# Side-chain changes in a minibinder against Lightbulbvirus DnaJ

The surface that this minibinder covers on the chaperonin DnaJ from Lightbulbvirus lies toward the C-terminal end of the target sequence. It joins a helix rich in aromatic side chains to neighboring strands and loops, where aliphatic and charged residues mix. The binder is a helical protein of 92 residues.

Target sequence: MTEYEILGIRKWATVEEAKVAYKKLAKKYHPDKTGGDETATKRFLAIKKAYEKLSSEKNTLRSGEITSVNENADGSIEFQVRFTKGVSSVHIGDLVFTPRFDNLFGRITLEKTYLEKREYLLIIRFVDILGNVVSSYTYNDNSKNSWWVKLKNFFR

Starting binder: PLERFLRNEKDPPVRDFVRFLAENNPDIREDLEMLDLEGLREFARDIRGDVYEAARAVRGASEEESERLLLDFMARVNDALRKQIRRAMAAQ

Predicted structure:
Amino acid sequence: MTEYEILGIRKWATVEEAKVAYKKLAKKYHPDKTGGDETATKRFLAIKKAYEKLSSEKNTLRSGEITSVNENADGSIEFQVRFTKGVSSVHIGDLVFTPRFDNLFGRITLEKTYLEKREYLLIIRFVDILGNVVSSYTYNDNSKNSWWVKLKNFFR
Amino acid sequence: PLERFLRNEKDPPVRDFVRFLAENNPDIREDLEMLDLEGLREFARDIRGDVYEAARAVRGASEEESERLLLDFMARVNDALRKQIRRAMAAQ
């Protein structure tokens, strides 16, 4: 059983969701409630270990990645993304996408109007259950991006 | 608070860059306006080395090298900005 399955939460649950689940289960299986039953004690320890692993900074399988970027005929852009264990959200500009519990892959489509608002310069961040950025990528289309010209000129 | 930060910031390269961001990217301006003075000062401190390095490195670089340097630089700037936004949200 995975740590998420042990806590009874979705695979990419947030740290807060994991904490709530841990507290609920810990109260149920605490040795004071179970009289020290061996099976219940093993379950309590498993629950504790699962939470500690999910909340630990050392429990980082560091990456989410972009596997492809495709422009559609209507000017929208599709990002194919791959998640590793521990990614809880994907931030693209000011948009937030939460991967589904049972998916390791995703497709994120950004409309042309949003791309124009961002001047075709976007930072894509994969965020773990602890709130840390585990991967960061830049999407930039120089042929469409007046911001990029201005940035280059600022440093010249 | 953003206007106050820009008036009081004594490090010209950092001040000028933060002003450039606010003037030329409406979404970054919105984010900067969400921060209090302490958040803005922490943001400025976090990016200061990167701003100086970008200014130095771009002057001596080819067009292709400059593009790579500035893309990496902006990724770090946005990471620093997101950190301060996250902290501001957590303080609510």

All structures and effects described here are predictions from models, and none has been checked by experiment. Each design is built from the working design, the best so far, and replaces it only if predicted to bind more strongly.

## L71E

Glutamate replaces L71 in helix 5 of the binder. The starting design cannot be placed reliably on the target, so the leucine has no assignable partners.

The change is predicted to strengthen binding and gives the new working design. The binder now takes up a defined position, with E71 against target W148. Glutamate may suit this spot because its methylene groups can lie on the indole ring while its charged tip stays in water.

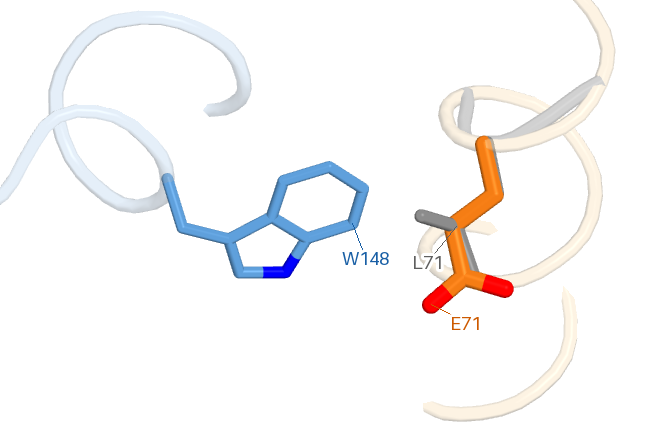
L71E beside target W148, with the old binder laid onto the new pose; in close-ups the old side chain is gray, the new one orange and target residues blue. Throughout, dashed lines are the polar contacts of just the one model drawn; the text goes by what most predictions agree on, which may be fewer bonds.

## F17Y

Binder F17, in helix 2, rests against target F154 and F155. Tyrosine adds a hydroxyl to its ring.

Predicted affinity falls, and F17 stays. Y17 meets the same phenylalanines, but the binder shifts. A likely reason is that these nonpolar rings offer the hydroxyl no good hydrogen-bond partner.

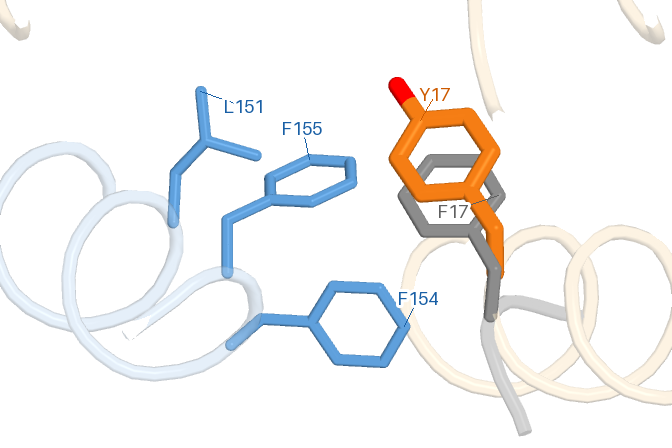
F17Y with target L151, F154 and F155.

## N25I + E63D + E71Y

Binder N25, in a loop, touches target W147. In helix 5, E63 forms a salt bridge with target K152, and E71 lies against target W148.

Together the changes are predicted to weaken binding, and none is kept. The binder no longer settles into a reliable position, so new contacts cannot be read. The shorter aspartate might miss K152, or either of the other side chains might fit poorly, but their effects cannot be separated.

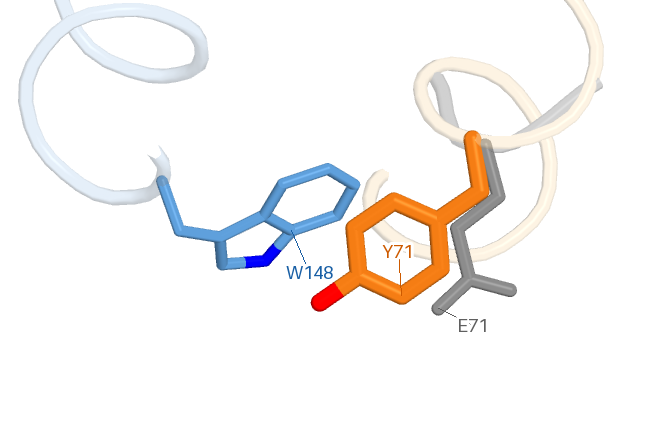
E71Y near target W148, with the variant laid onto the earlier design's pose.

## R82D

This change reverses the charge of binder R82, a helix 5 residue with no lasting contact to the target.

The result is a fall in predicted affinity, so the working design stands. D82 forms a salt bridge with target R125 and a hydrogen bond to S136, and the binder shifts. These favorable-looking contacts do not explain the loss.

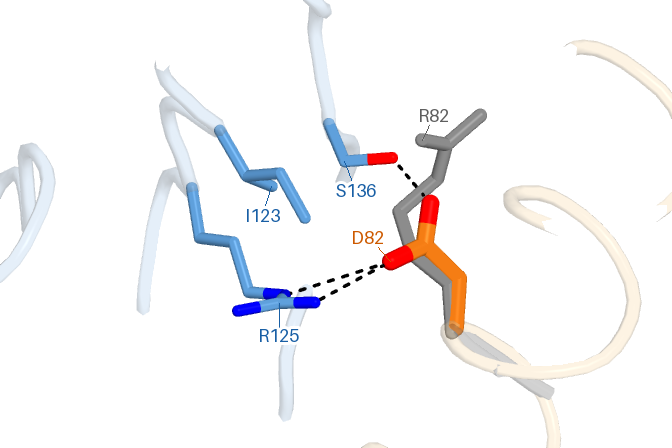
R82D with target I123, R125 and S136, with the old binder laid onto the new pose.

## N24E + A55K + M74F

Binder N24, in helix 2, touches target W147 and K150. A55, in helix 4, meets target F155, and M74, in helix 5, lies against target W147 and L151.

Predicted affinity holds about level, and the set is left behind. E24 keeps W147 and forms a salt bridge with K150, K55 stays on F155, and F74 adds target L121 to the methionine's partners. As the binder shifts, its D27 and D31 pair with target R118 and R125, respectively, while its V58 leaves F155 and its E67 loses a salt bridge to target K152. Gains and losses may roughly cancel.

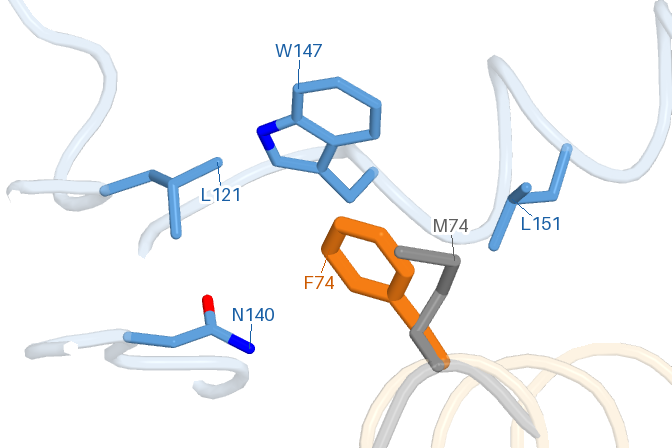
M74F among target L121, N140, W147 and L151, with the old binder laid onto the new pose.

## F20R

Arginine replaces binder F20, whose ring extends from helix 2 to target W147, K150, L151 and F154.

This is predicted to weaken binding, and F20 is retained. No dependable placement emerges for the variant. Arginine probably fills this largely hydrophobic site poorly, and it would bring a positive charge near K150.

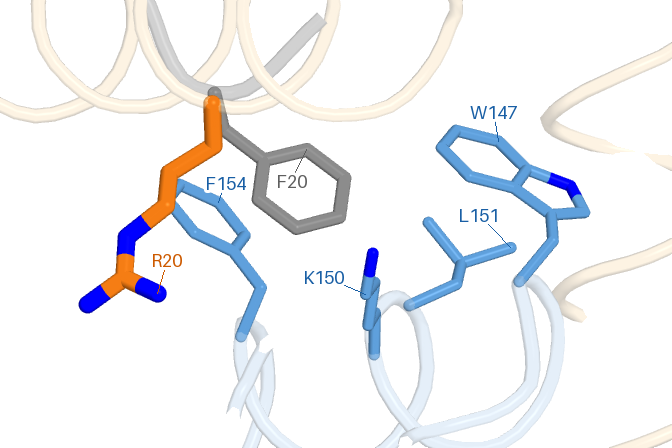
F20R with target W147, K150, L151 and F154, with the variant laid onto the earlier design's pose.

## D27Q + A54I + R82D

Neither D27, in binder helix 3, nor R82 has a steady partner on the target. A54, in helix 4, touches target F155.

Predicted affinity rises, and all three changes enter the working design. Q27 hydrogen-bonds to target R118 and lies along L122 and I123, I54 meets F155, and D82 pairs with R125. The binder shifts, bringing its P26 against target E119 and its E30 into a salt bridge with R118. Since R82D alone was unfavorable, the gain presumably requires D27Q, A54I or both, perhaps acting together with the aspartate.

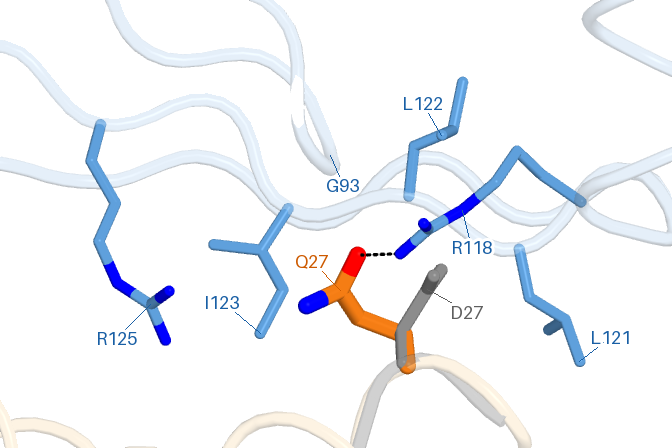
D27Q with target G93, R118, L121, L122, I123 and R125, with the old binder laid onto the new pose.

## I85V

Binder I85, in helix 5, leans on target R125. Valine keeps the branched shape with one carbon fewer.

The change is predicted to strengthen binding and is carried forward. V85 still touches R125. Elsewhere, binder N25 and Q27 reach target L121 and P26 reaches R118, while binder L21 and N24 lose their packing against W147 and K150. The smaller side chain may let the binder settle toward the target's strands.

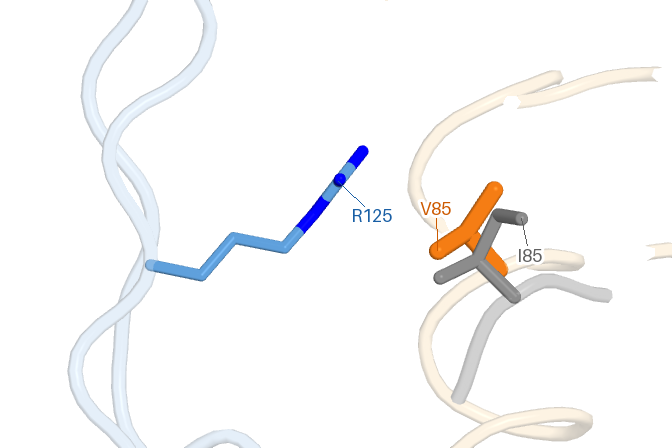
I85V beside target R125.

## A55Y

Tyrosine puts a large ring in place of the methyl group of binder A55, which touches target F155.

Predicted affinity is essentially unchanged, so alanine remains. Y55 also contacts F155 and finds no further partner, which suggests that the extra bulk goes unused.

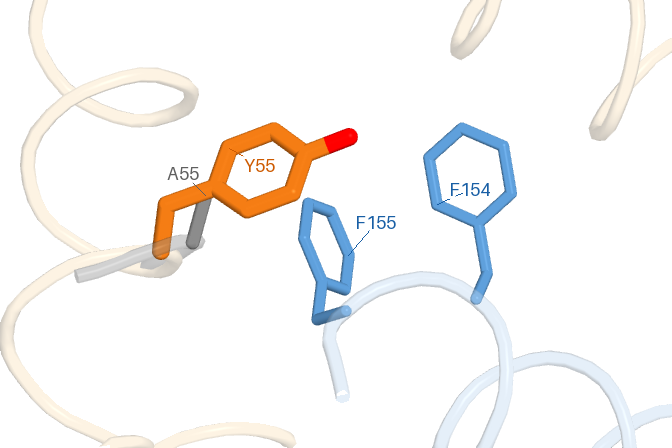
A55Y with target F154 and F155.

## P26W

Binder P26 sits at the start of helix 3, against target R118 and E119. Here it becomes tryptophan.

Predicted affinity falls, and the proline is kept. W26 only grazes E119. Binder N25 and I28 leave target L121 and M74 leaves W148, although L21 and N24 regain their contacts with the target helix. The compact proline probably allows a close approach that the indole cannot match.

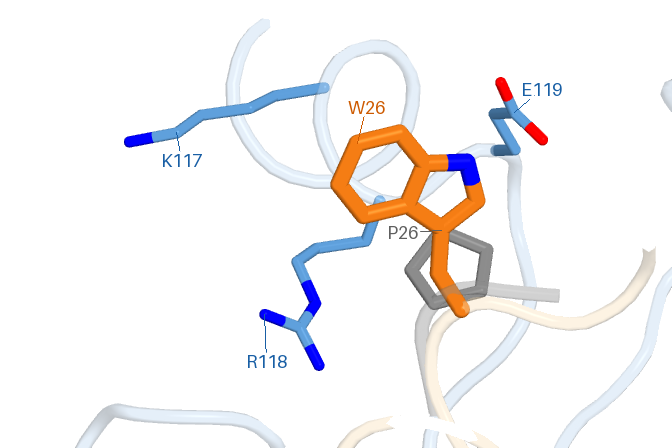
P26W with target K117, R118 and E119.

## E30Q

In helix 3, binder E30 forms a salt bridge with target R118 but also lies near the like-charged target D94. Glutamine has a similar shape and no charge.

The change leaves predicted binding much as it was and is not adopted. Q30 hydrogen-bonds to R118 and to the backbone of target G93 and D94. Relief of the repulsion may offset the loss of the salt bridge.

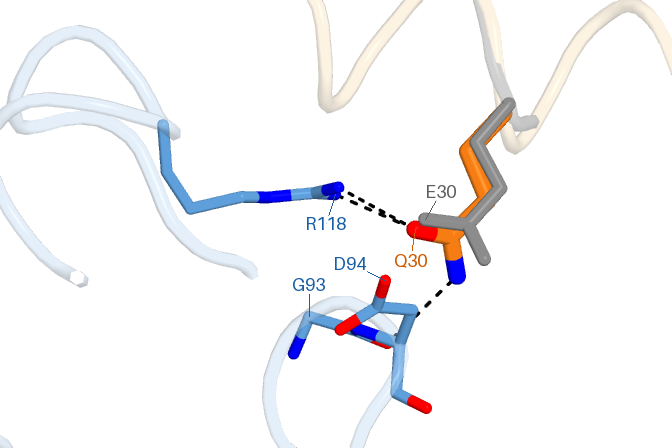
E30Q with target G93, D94 and R118.

## D31Y

Tyrosine replaces binder D31, a helix 3 residue that forms a salt bridge with target R125.

Predicted affinity falls sharply, and D31 stays. Y31 lies against R125 and hydrogen-bonds to it, but binder P26 loses target R118 and E119, and Q27 loses L121. Despite some new contacts elsewhere, a bulky neutral ring appears to be a poor substitute for the charge pair, and it may displace the start of helix 3.

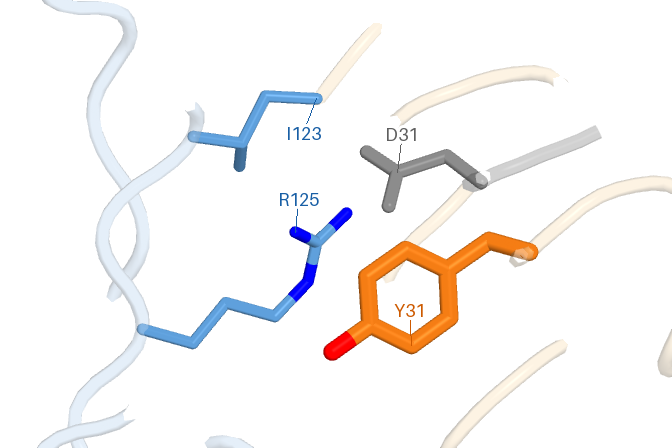
D31Y with target I123 and R125.

## R86N

From helix 5, binder R86 stretches across target V133 and S135 and hydrogen-bonds to S136. Asparagine is also polar, but shorter and neutral.

This change is predicted to weaken binding greatly and is dropped. N86 touches target N132 and bonds to the backbone of V133, without reaching S135 or S136. Binder P26 and Q27 again lose contacts around target R118 to L121. Arginine's reach or charge may help hold the whole binder in position.

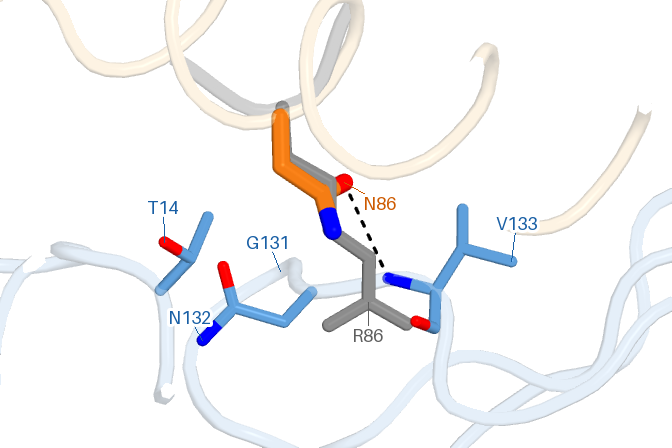
R86N with target T14, G131, N132 and V133, with the old binder laid onto the new pose.

## F17M + M74W + M89N

Binder F17 contacts target F154 and F155. In helix 5, M74 nestles among target W147, W148 and L151, and M89 covers target V127 and V133.

A large fall in predicted affinity follows, and the working design stands. M17 keeps both phenylalanines, W74 trades L151 for target L121, and N89 merely brushes target G131 and V133. Crowding at position 74 and lost hydrophobic cover at 89 are both plausible causes, but neither is tested alone.

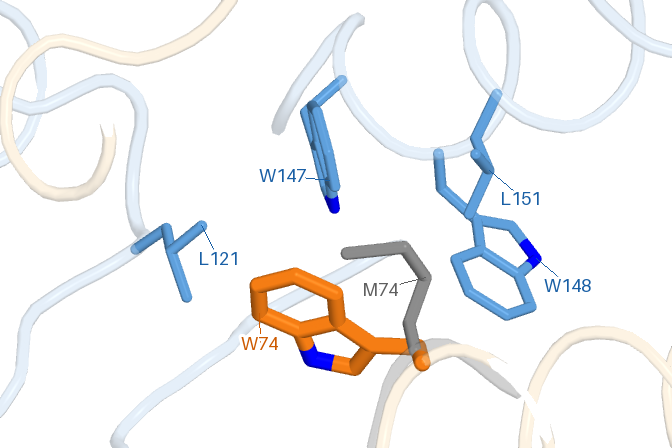
M74W among target L121, W147, W148 and L151.

## N78I

Binder N78, in helix 5, makes only glancing contact with target L121. Isoleucine is similar in size but nonpolar.

Predicted affinity rises, and I78 joins the working design. It fits against target L121, I123 and T138, while binder R86 moves its hydrogen bond from S136 to the backbone of V133. A branched hydrocarbon probably matches this mostly aliphatic strand surface better than an amide does.

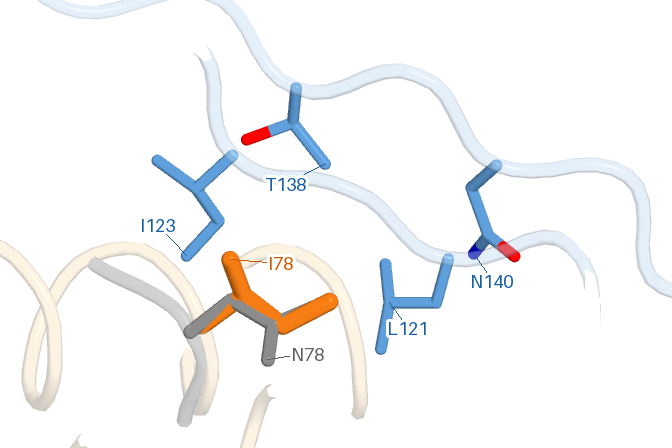
N78I with target L121, I123, T138 and N140.

## E71K

Lysine reverses the charge of binder E71, which lies against target W148.

There is no clear change in predicted affinity, and glutamate stays. K71 rests on the same tryptophan. The sign of the charge thus seems to matter little, consistent with a contact made by the side chain's hydrocarbon stem.

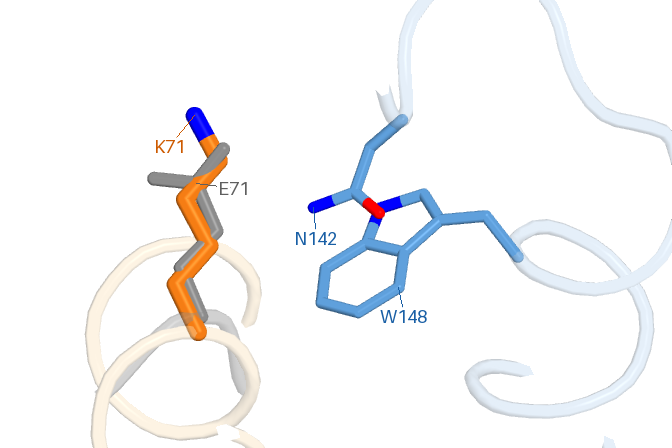
E71K with target N142 and W148.

## A55I

Binder A55, next to target F155, becomes a branched isoleucine.

Predicted binding stays about the same, so the change is not taken up. I55 touches only F155, as lysine and tyrosine did. The position appears to have room for larger side chains without rewarding them.

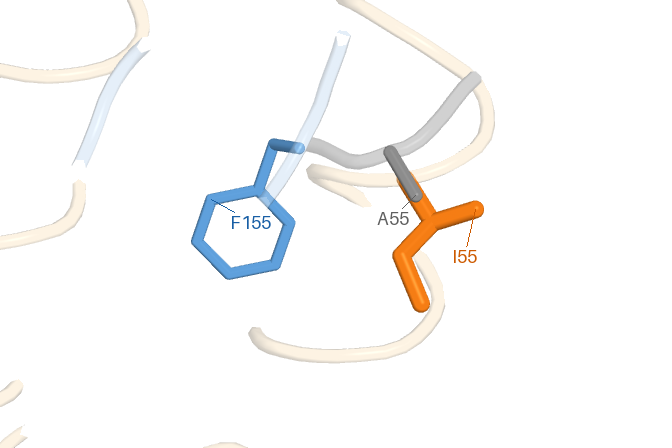
A55I beside target F155.

## F17L

Leucine removes the aromatic ring with which binder F17 meets target F154 and F155.

Predicted affinity holds steady, and the working design keeps phenylalanine. L17 contacts both target rings. Set beside F17Y, this suggests that nonpolar character matters more here than aromaticity.

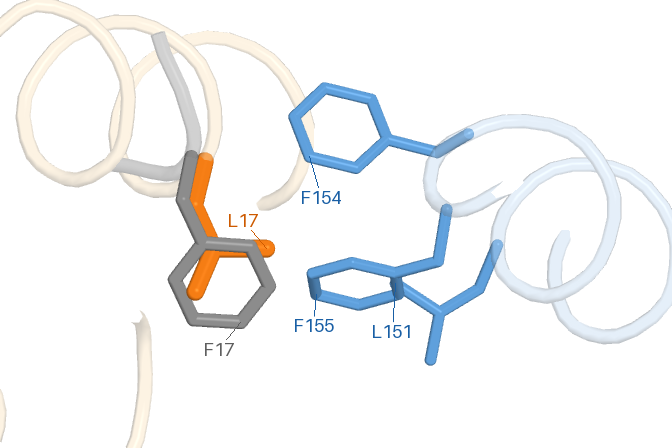
F17L with target L151, F154 and F155.

## The resulting design

The best design of the series carries D27Q + A54I + L71E + N78I + R82D + I85V. Its predicted affinity is far above that of the start, and its interface is modelled with confidence.

Final binder: PLERFLRNEKDPPVRDFVRFLAENNPQIREDLEMLDLEGLREFARDIRGDVYEIARAVRGASEEESERLLEDFMARVIDALDKQVRRAMAAQ

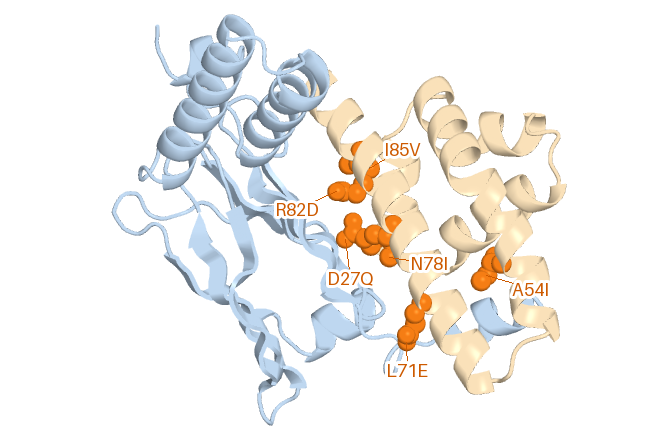
The whole final complex, with the target pale blue, the binder pale orange and side chains that differ from the start as orange spheres.

## What this target wants from a binder

On the target helix running from W147 to F155, the predictions favor broad nonpolar cover, supplied by binder F17, F20, I54, V58, L70, F73 and M74. Position 17 accepts phenylalanine or leucine, and position 55 tolerates varied side chains. Alongside this patch, binder E63 and E67 pair with target K152, and position 71 suits a flexible side chain of either charge against target W148.

On the strands and adjoining loops, the predictions favor isoleucine at binder position 78, over target L121 and I123, with the compact P26 and the polar Q27 nearby. Target R125 is met by aspartates at binder positions 31 and 82 and by valine at 85, although D82 appears in an improved design only when introduced with Q27 and I54. The long binder side chains R86 and M89 extend the interface to target V133.

The predictions argue against a hydroxyl on the ring at binder position 17, arginine at 20 and a bulky ring at 26. Among single changes, they argue most strongly against trading the acid at 31 for tyrosine or the arginine at 86 for a short amide. A new local contact is not enough to raise predicted affinity, so each change is best judged by how the whole binder sits afterward.